# Fitting a helical minibinder to a thiamine-binding domain protein

How does a small protein grip a surface where greasy side chains lie among hydroxyls, amides and charges? It has to cover the hydrocarbon without leaving buried polar groups unpaired. That was the problem posed by a largely helical site on our target, a thiamine-binding protein domain-containing protein from Bacteroidota.

The target sequence: MVLHVQAYYILRFQVNLRIKMNISAQIQFIPLHATEPMAQVDTAIELIENSGLTYEVGPFGTSVEGPKIQVQSLIDQLLSLNTCEEFLLNVQYHIGENRLSNEEKVAKFR

The starting binder, 81 residues long: GLSIEEQEELLDRLFRQLQRARANFYRNERAYLQANASFIDGRASQQDVAEAFRRMDRATKAYEQAFDRYFRAFLRYPARQ

Co-folded model of the target and the binder:
């Protein structure tokens, strides 16, 4: 089968749209020198909860899963928080075509 | 089946629909990114960002559907190649 040059580029673009599919991130927001550090953590968690991403709050951070662009937007929102003067933000991403979902990673332990 | 002229007319129509769906996707992607920037600036709510994402998601699916329609028609009528 011979593809037109236009059809080939459109097919390649469709593959790129699918690459915008889900990624995972583990997010830790660590306020520094805050008067009420847990209130600042709660504010960060509320942003994650309201993001529309699949999430799970844990004792050492919050995992999220969803489209790369939406995860990146959430990180931008966290970086722009003005309720905390100084903080550390740790983000670990898991990206890949063969990535197990967050649920698949933990399914055998639950 | 379709005449040769009808086949060409179909392929042209589906290709134009695909081009419009692509343009609409990029328009909605820009709108989503602008909504996020507006949220950061305090000019929009997180609900506004979520709605813009939903519009972009619908545009993405519509673009994929337009591609599938065009490509299936292209494969069905290869004698015109």
């Amino acid at each position: 089968m011979v593809l037109h040059v236009q059809a080939y580029y459109i097919l390649r673009f469709q593959v790129n749209l699918r690459i915008k599919m889900n990624i995972s991130a583990q997010i830790q927001f660590i306020p520094l020198h805050a008067t009420e550090p847990m209130a600042q953590v709660d504010t960060a968690i509320e942003l994650i909860e309201n993001s529309g991403l699949t999430y799970e709050v844990g004792p050492f951070g919050t995992s999220v899963e969803g489209p790369k662009i939406q995860v990146q937007s959430l990180i931008d929102q966290l970086l722009s928080l003005n309720t905390c003067e100084e903080f550390l933000l740790n983000v670990q991403y898991h990206i890949g075509e063969n990535r197990l979902s967050n649920e698949e990673k933990v399914a055998k332990f639950r | 089946g379709l005449s040769i002229e009808e086949q060409e007319e179909l392929l042209d129509r589906l290709f134009r629909q695909l081009q419009r769906a692509r343009a609409n996707f990029y328009r909605n992607e820009r709108a989503y990114l602008q909504a996020n920037a507006s949220f950061i600036d305090g000019r929009a709510s997180q609900q506004d960002v979520a709605e813009a994402f939903r519009r972009m998601d619908r545009a993405t699916k519509a673009y994929e559907q337009a591609f599938d329609r065009y490509f299936r028609a292209f494969l069905r009528y290869p004698a015109r190649q």

All structures and binding effects here were computed, and none was measured.

At the start, the binder's first helix laid Y32, L33, N36, F39 and I40 mainly along the target helix bearing I69, S73 and Q77, while its second helix contributed contacts from Q46 to F74. Each mutant was built from, and compared with, the best design so far, which I'll call the template. Residues belong to the binder unless I assign them to the target.

## F67->L/L75->V

With F67->L/L75->V engineered in, the binder was predicted to be a looser partner. On the second helix, F67 had rested against target L11, while L75 had no lasting contact. The mutant could not be placed reliably, so lost aromatic packing was only a possible cause.

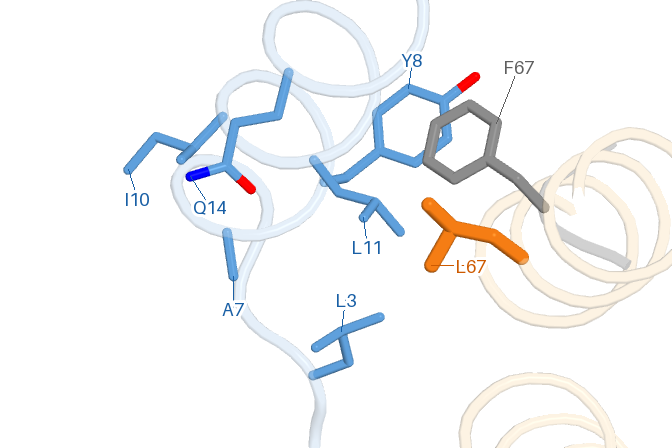
F67->L near target Y8 and L11, with the old side chain gray, the new one orange and target residues blue. In every panel, a dashed line is a polar contact in that particular model; some don't hold up in repeat predictions, and the text doesn't count them.

## F53->V/D68->S

What F53->V/D68->S did to predicted binding was reduce it. F53 had covered target P67 and Q70, whereas D68 had no regular partner. Valine may have been too short to replace the ring, though the mutant's bound position was uncertain.

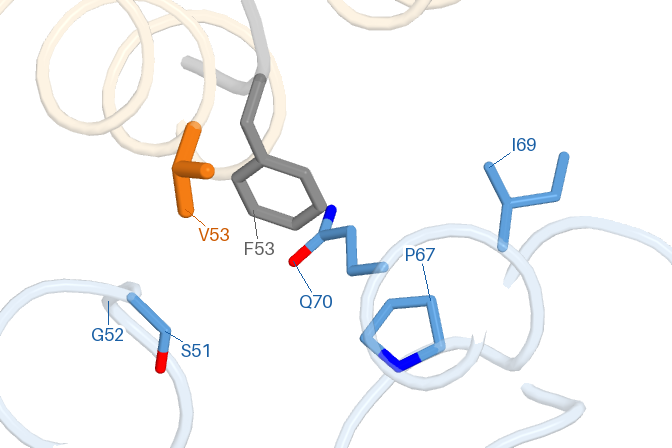
F53->V beside target P67, I69 and Q70.

## M56->Y/Y63->I

Think of M56->Y/Y63->I as a large upgrade to predicted binding; it became the template. Y56 kept methionine's contact with target I69, and I63 reached target I19, where tyrosine had held nothing steadily. The binder shifted, bringing E29 against target I69 and giving N36 a hydrogen bond to the backbone of target S73, while Q46 lost its hydrogen bonds. A compact hydrophobe plausibly suited position 63, but the changes shared the credit.

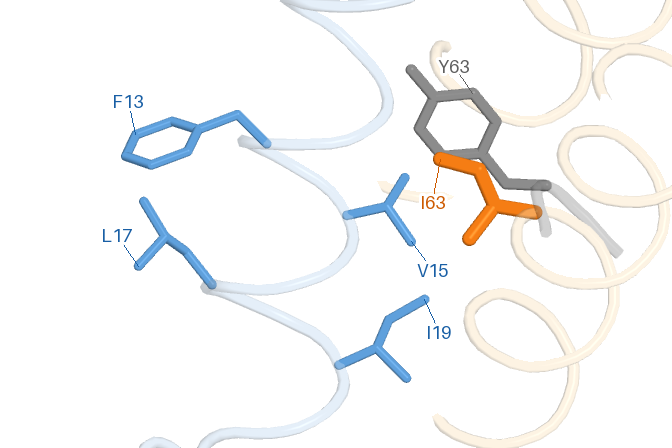
Y63->I among target V15, L17 and I19.

## D12->N/Y70->F/F71->L

The modelled interaction of D12->N/Y70->F/F71->L kept about the strength of the template, which stayed. Removing the Y70 hydroxyl cost a hydrogen bond to target H4, and L71 let go of target Y8. As the binder shifted, F15 met target Q6 and F67 met target Q14, perhaps compensating.

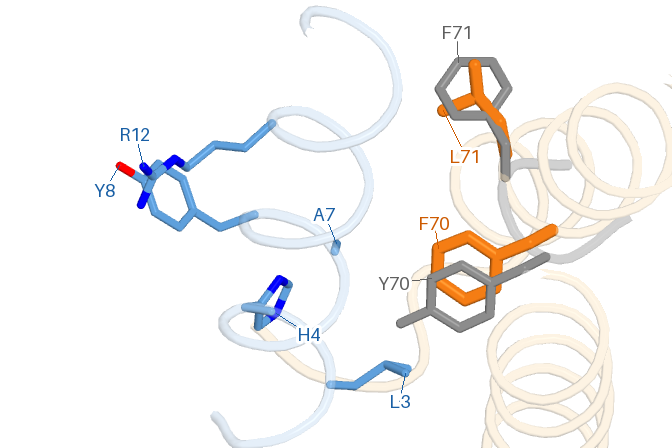
Y70->F/F71->L facing target H4, Y8 and R12.

## Y56->R/F71->I

Given Y56->R/F71->I, the target was expected to find the binder a much looser partner. Y56 had leaned on target I69, and F71 on target Y8. No dependable arrangement emerged; either losing the rings or putting a charge beside isoleucine could have hurt.

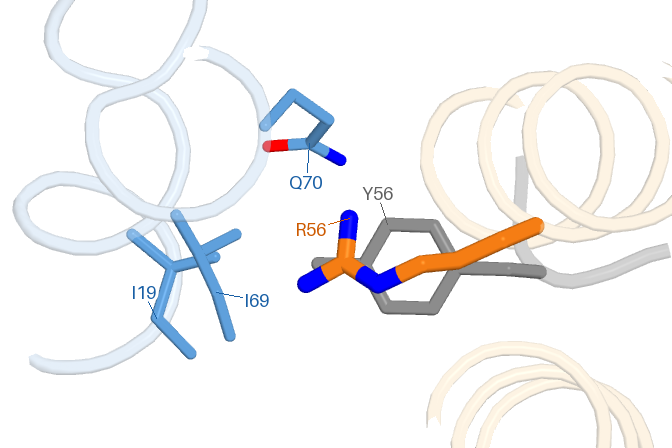
Y56->R near target I19, I69 and Q70.

## L18->Y/Y32->N

The effect of L18->Y/Y32->N was to cut predicted binding sharply. On the first helix, L18 had touched target L11, while Y32 had covered target I69 and hydrogen-bonded to target S73. Asparagine lacks that reach and tyrosine might have crowded position 18, but the complex was too uncertain to tell.

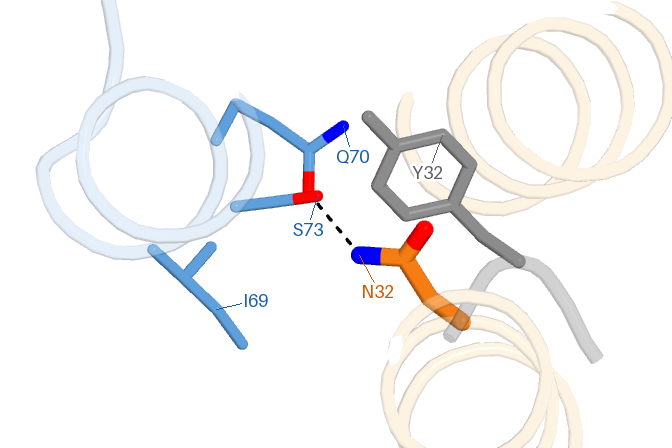
Y32->N beside target I69, Q70 and S73.

## N36->K/T60->F

N36->K/T60->F amounted to a severe downgrade in computed binding. N36 had hydrogen-bonded to target S73 and Q77, and T60 had sat against target I19. An amide both donates and accepts hydrogen bonds, while lysine only donates. That might have mattered, as might the bulk at 60, but the new contacts remained unresolved.

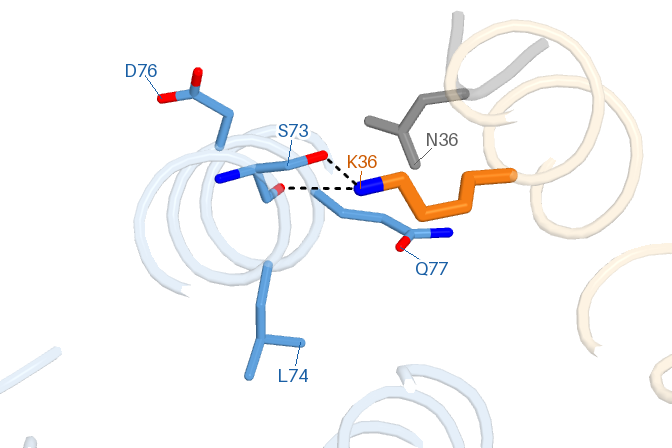
N36->K near target S73, D76 and Q77.

## Q46->S/T60->I/R80->W

The predicted interaction of Q46->S/T60->I/R80->W lost much of the template's strength. Q46 had contacted target N50 and T60 target I19, while R80, in the tail, had no settled partner. With three changes and no trustworthy geometry, the cause stayed open.

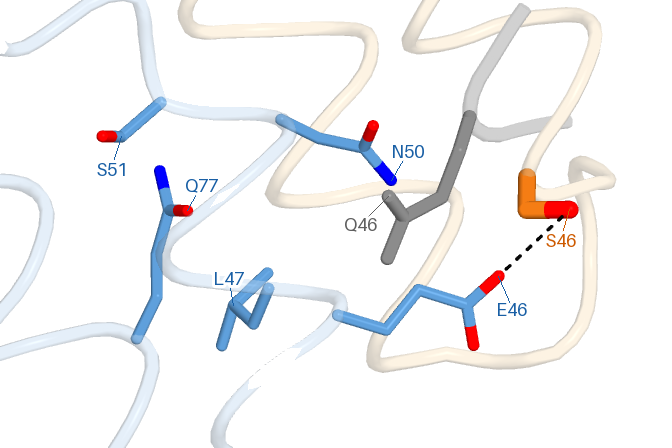
Q46->S among target L47, N50 and Q77.

## E29->K/R80->P

Building in E29->K/R80->P made the binder a far looser partner in the prediction. E29 had formed a salt bridge with target R18 and touched target I69. Lysine facing arginine suggested repulsion, although the mutant's placement was unclear and proline's effect was not separated.

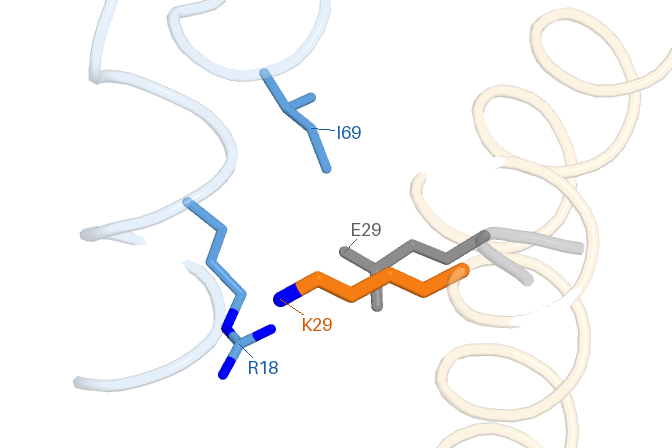
E29->K with target R18 and I69.

## R22->I/F53->T

What R22->I/F53->T did to computed binding was weaken it. I22 kept target L11 and added target V15, but T53 only grazed the patch that phenylalanine had covered. Y32 and N36 also lost hydrogen bonds to target S73, so the ring may have helped seat this whole region.

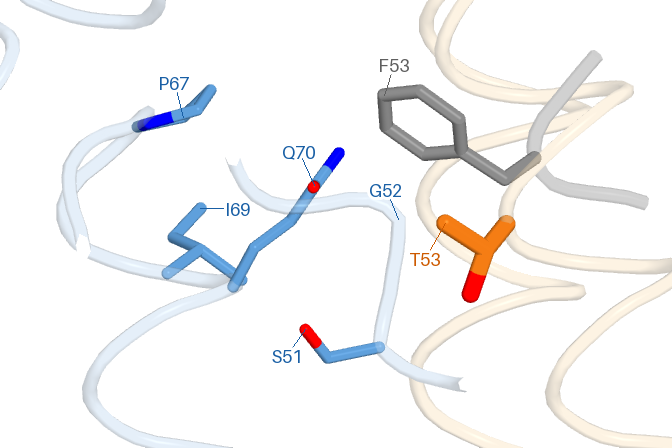
F53->T near target S51, G52, P67 and Q70.

## N36->D/R80->S

Count N36->D/R80->S as a major downgrade in predicted binding. Aspartate kept asparagine's shape but could not donate a hydrogen bond to the backbone of target S73, and it brought negative charge near target D76. This explanation remained an inference, since no convincing complex emerged.

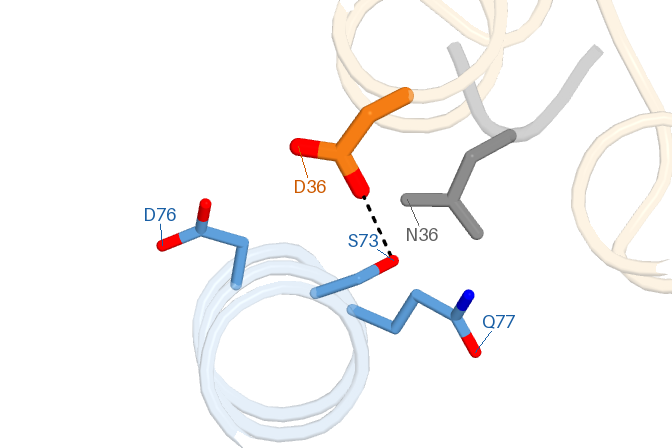
N36->D beside target S73, D76 and Q77.

## L33->Y/Q46->G

The modelled interaction of L33->Y/Q46->G fell far below the template's. L33 had nestled against target I69, and Q46 against target N50. The mutant's fit was undetermined, but tyrosine may have been too large, and glycine tends to destabilize helices.

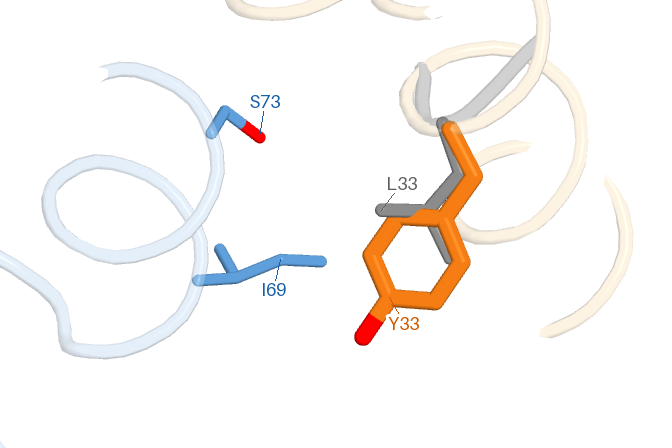
L33->Y near target I69 and S73, with the mutant superimposed on the template's pose.

## F25->L/F71->E

With F25->L/F71->E engineered in, the binder was predicted to be a tighter partner, and it became the template. L25 gave up phenylalanine's contact with target R18 and just brushed target I19. E71 still lay against target Y8 but added a hydrogen bond to it, while L11 and F15 gained contacts near the target's N-terminus. Pairing that tyrosine's hydroxyl may have helped, though neither change was tested alone.

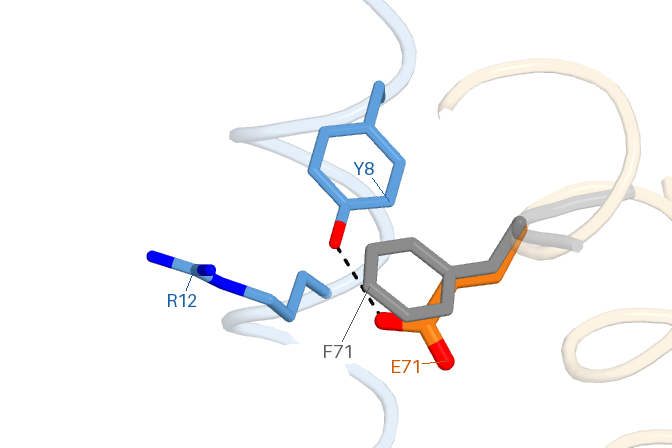
F71->E facing target Y8 and R12.

## L18->V/Y77->W

L18->V/Y77->W did essentially nothing to predicted binding, so the template stayed. V18 still touched target L11, and W77, in the tail, newly reached target H4 and V5. Other contacts came and went, with T60 leaving target I19, so gains and losses may have cancelled.

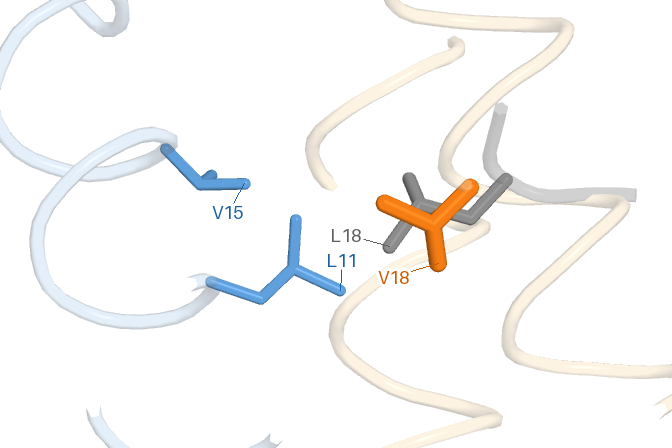
L18->V beside target L11 and V15.

## L18->V/Q19->I/Y77->W

Think of L18->V/Q19->I/Y77->W as an upgrade to computed binding; all three changes entered the template. V18 now met target Y8 as well as target L11, and W77 settled on target V2. Only Q19->I distinguished this mutant from the previous one, so it made the difference in this background. Yet isoleucine, like glutamine, merely skimmed target L11, so its own contacts did not explain the gain.

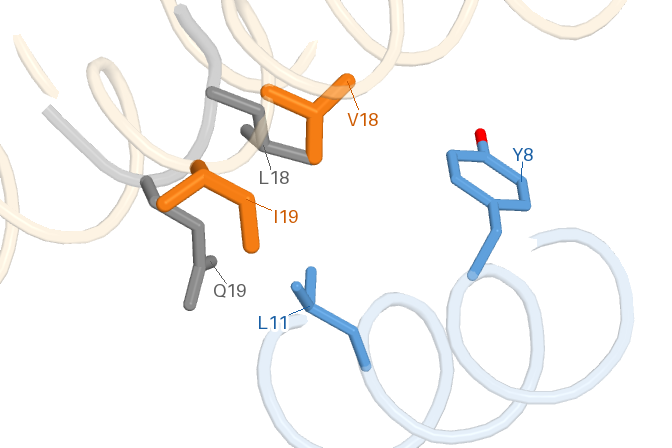
L18->V/Q19->I near target Y8 and L11.

## E8->D/F53->N

The predicted interaction of E8->D/F53->N lost strength against the template. D8 preserved the contact with target V2, while N53 traded packing against target P67 and Q70 for a hydrogen bond to the latter. Y32 and N36 again lost hydrogen bonds to target S73, suggesting that a small polar group could not replace the ring.

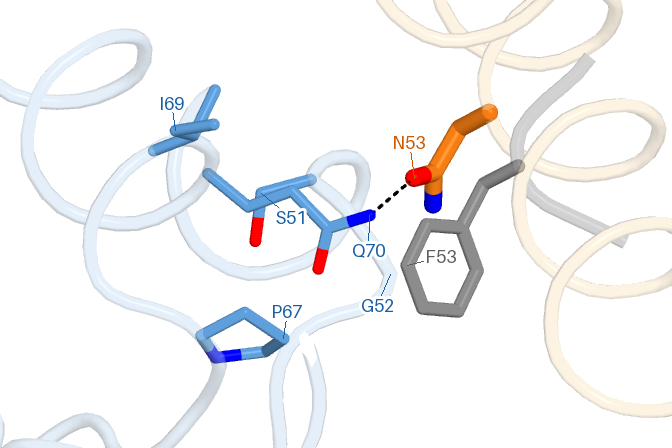
F53->N beside target P67 and Q70.

## N36->Q/Q46->P

Carrying N36->Q/Q46->P, the binder was expected to be a much looser partner. Q36 hydrogen-bonded to target S73 but no longer to target Q77, and P46 lost target N50. F39 and I40 also shed contacts. The longer amide may have fitted poorly, or proline may have disturbed the second helix.

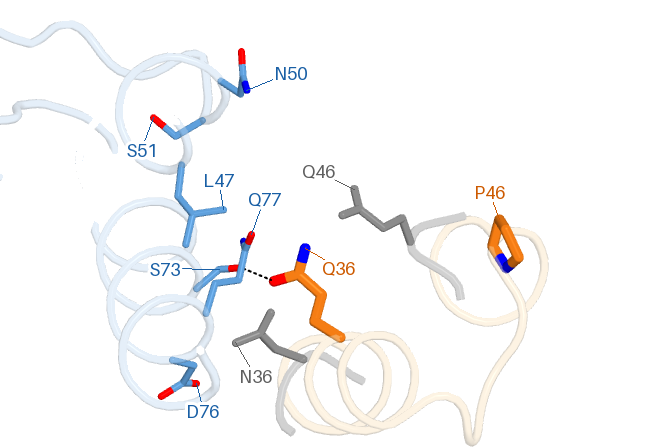
N36->Q/Q46->P with target N50, S73 and Q77.

## Y26->V/E71->Y

What Y26->V/E71->Y did to predicted binding was reduce it greatly. V26 scarcely reached target R18, against which tyrosine had lain. Y71 still touched target Y8 but lacked glutamate's hydrogen bond to it and its salt bridge with target R12. Losing hold of either arginine could have contributed.

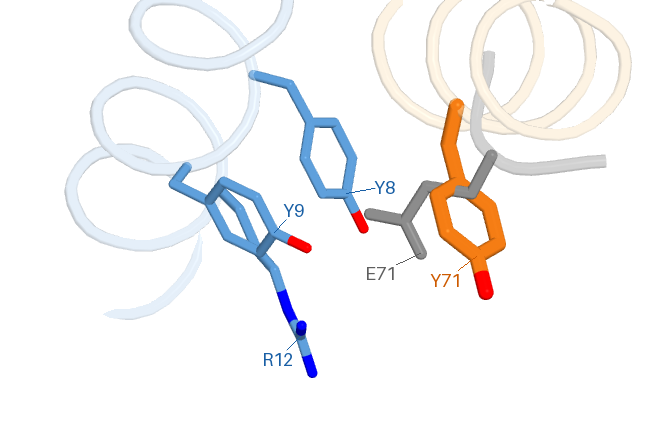
E71->Y near target Y8, Y9 and R12.

## What this target wanted from a binder

The best design combined L18->V/Q19->I/F25->L/M56->Y/Y63->I/F71->E/Y77->W and was predicted to bind far better than the start.

Its sequence: GLSIEEQEELLDRLFRQVIRARANLYRNERAYLQANASFIDGRASQQDVAEAFRRYDRATKAIEQAFDRYERAFLRWPARQ

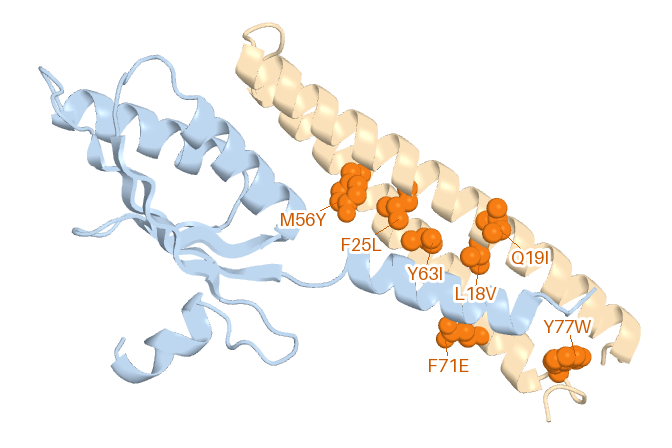
The whole final complex, with the target pale blue, the binder pale orange and side chains that differ from the start as orange spheres.

Around target I69, S73 and Q77, the predictions favored hydrophobic packing surrounding well-placed hydrogen bonds. The recurring lessons were a short amide at 36 and an aromatic ring at 53, since every mutant replacing either fell behind. Y32, L33, F39, I40 and Y56 completed that patch.

Along the target's N-terminal helix, they favored compact side chains at 18, 60 and 63, a ring at 26, and glutamates at 29 and 71 facing target R18 and R12, respectively. Isoleucine at 19 helped alongside V18 and W77, despite hardly meeting the target.

The predictions argued against lysine, aspartate or glutamine at 36, small residues at 53, positive charge at 29 or 56, added bulk at 18, 33 or 60, and serine, glycine or proline at 46. Because the changes came in groups, these preferences for single positions remained inferences.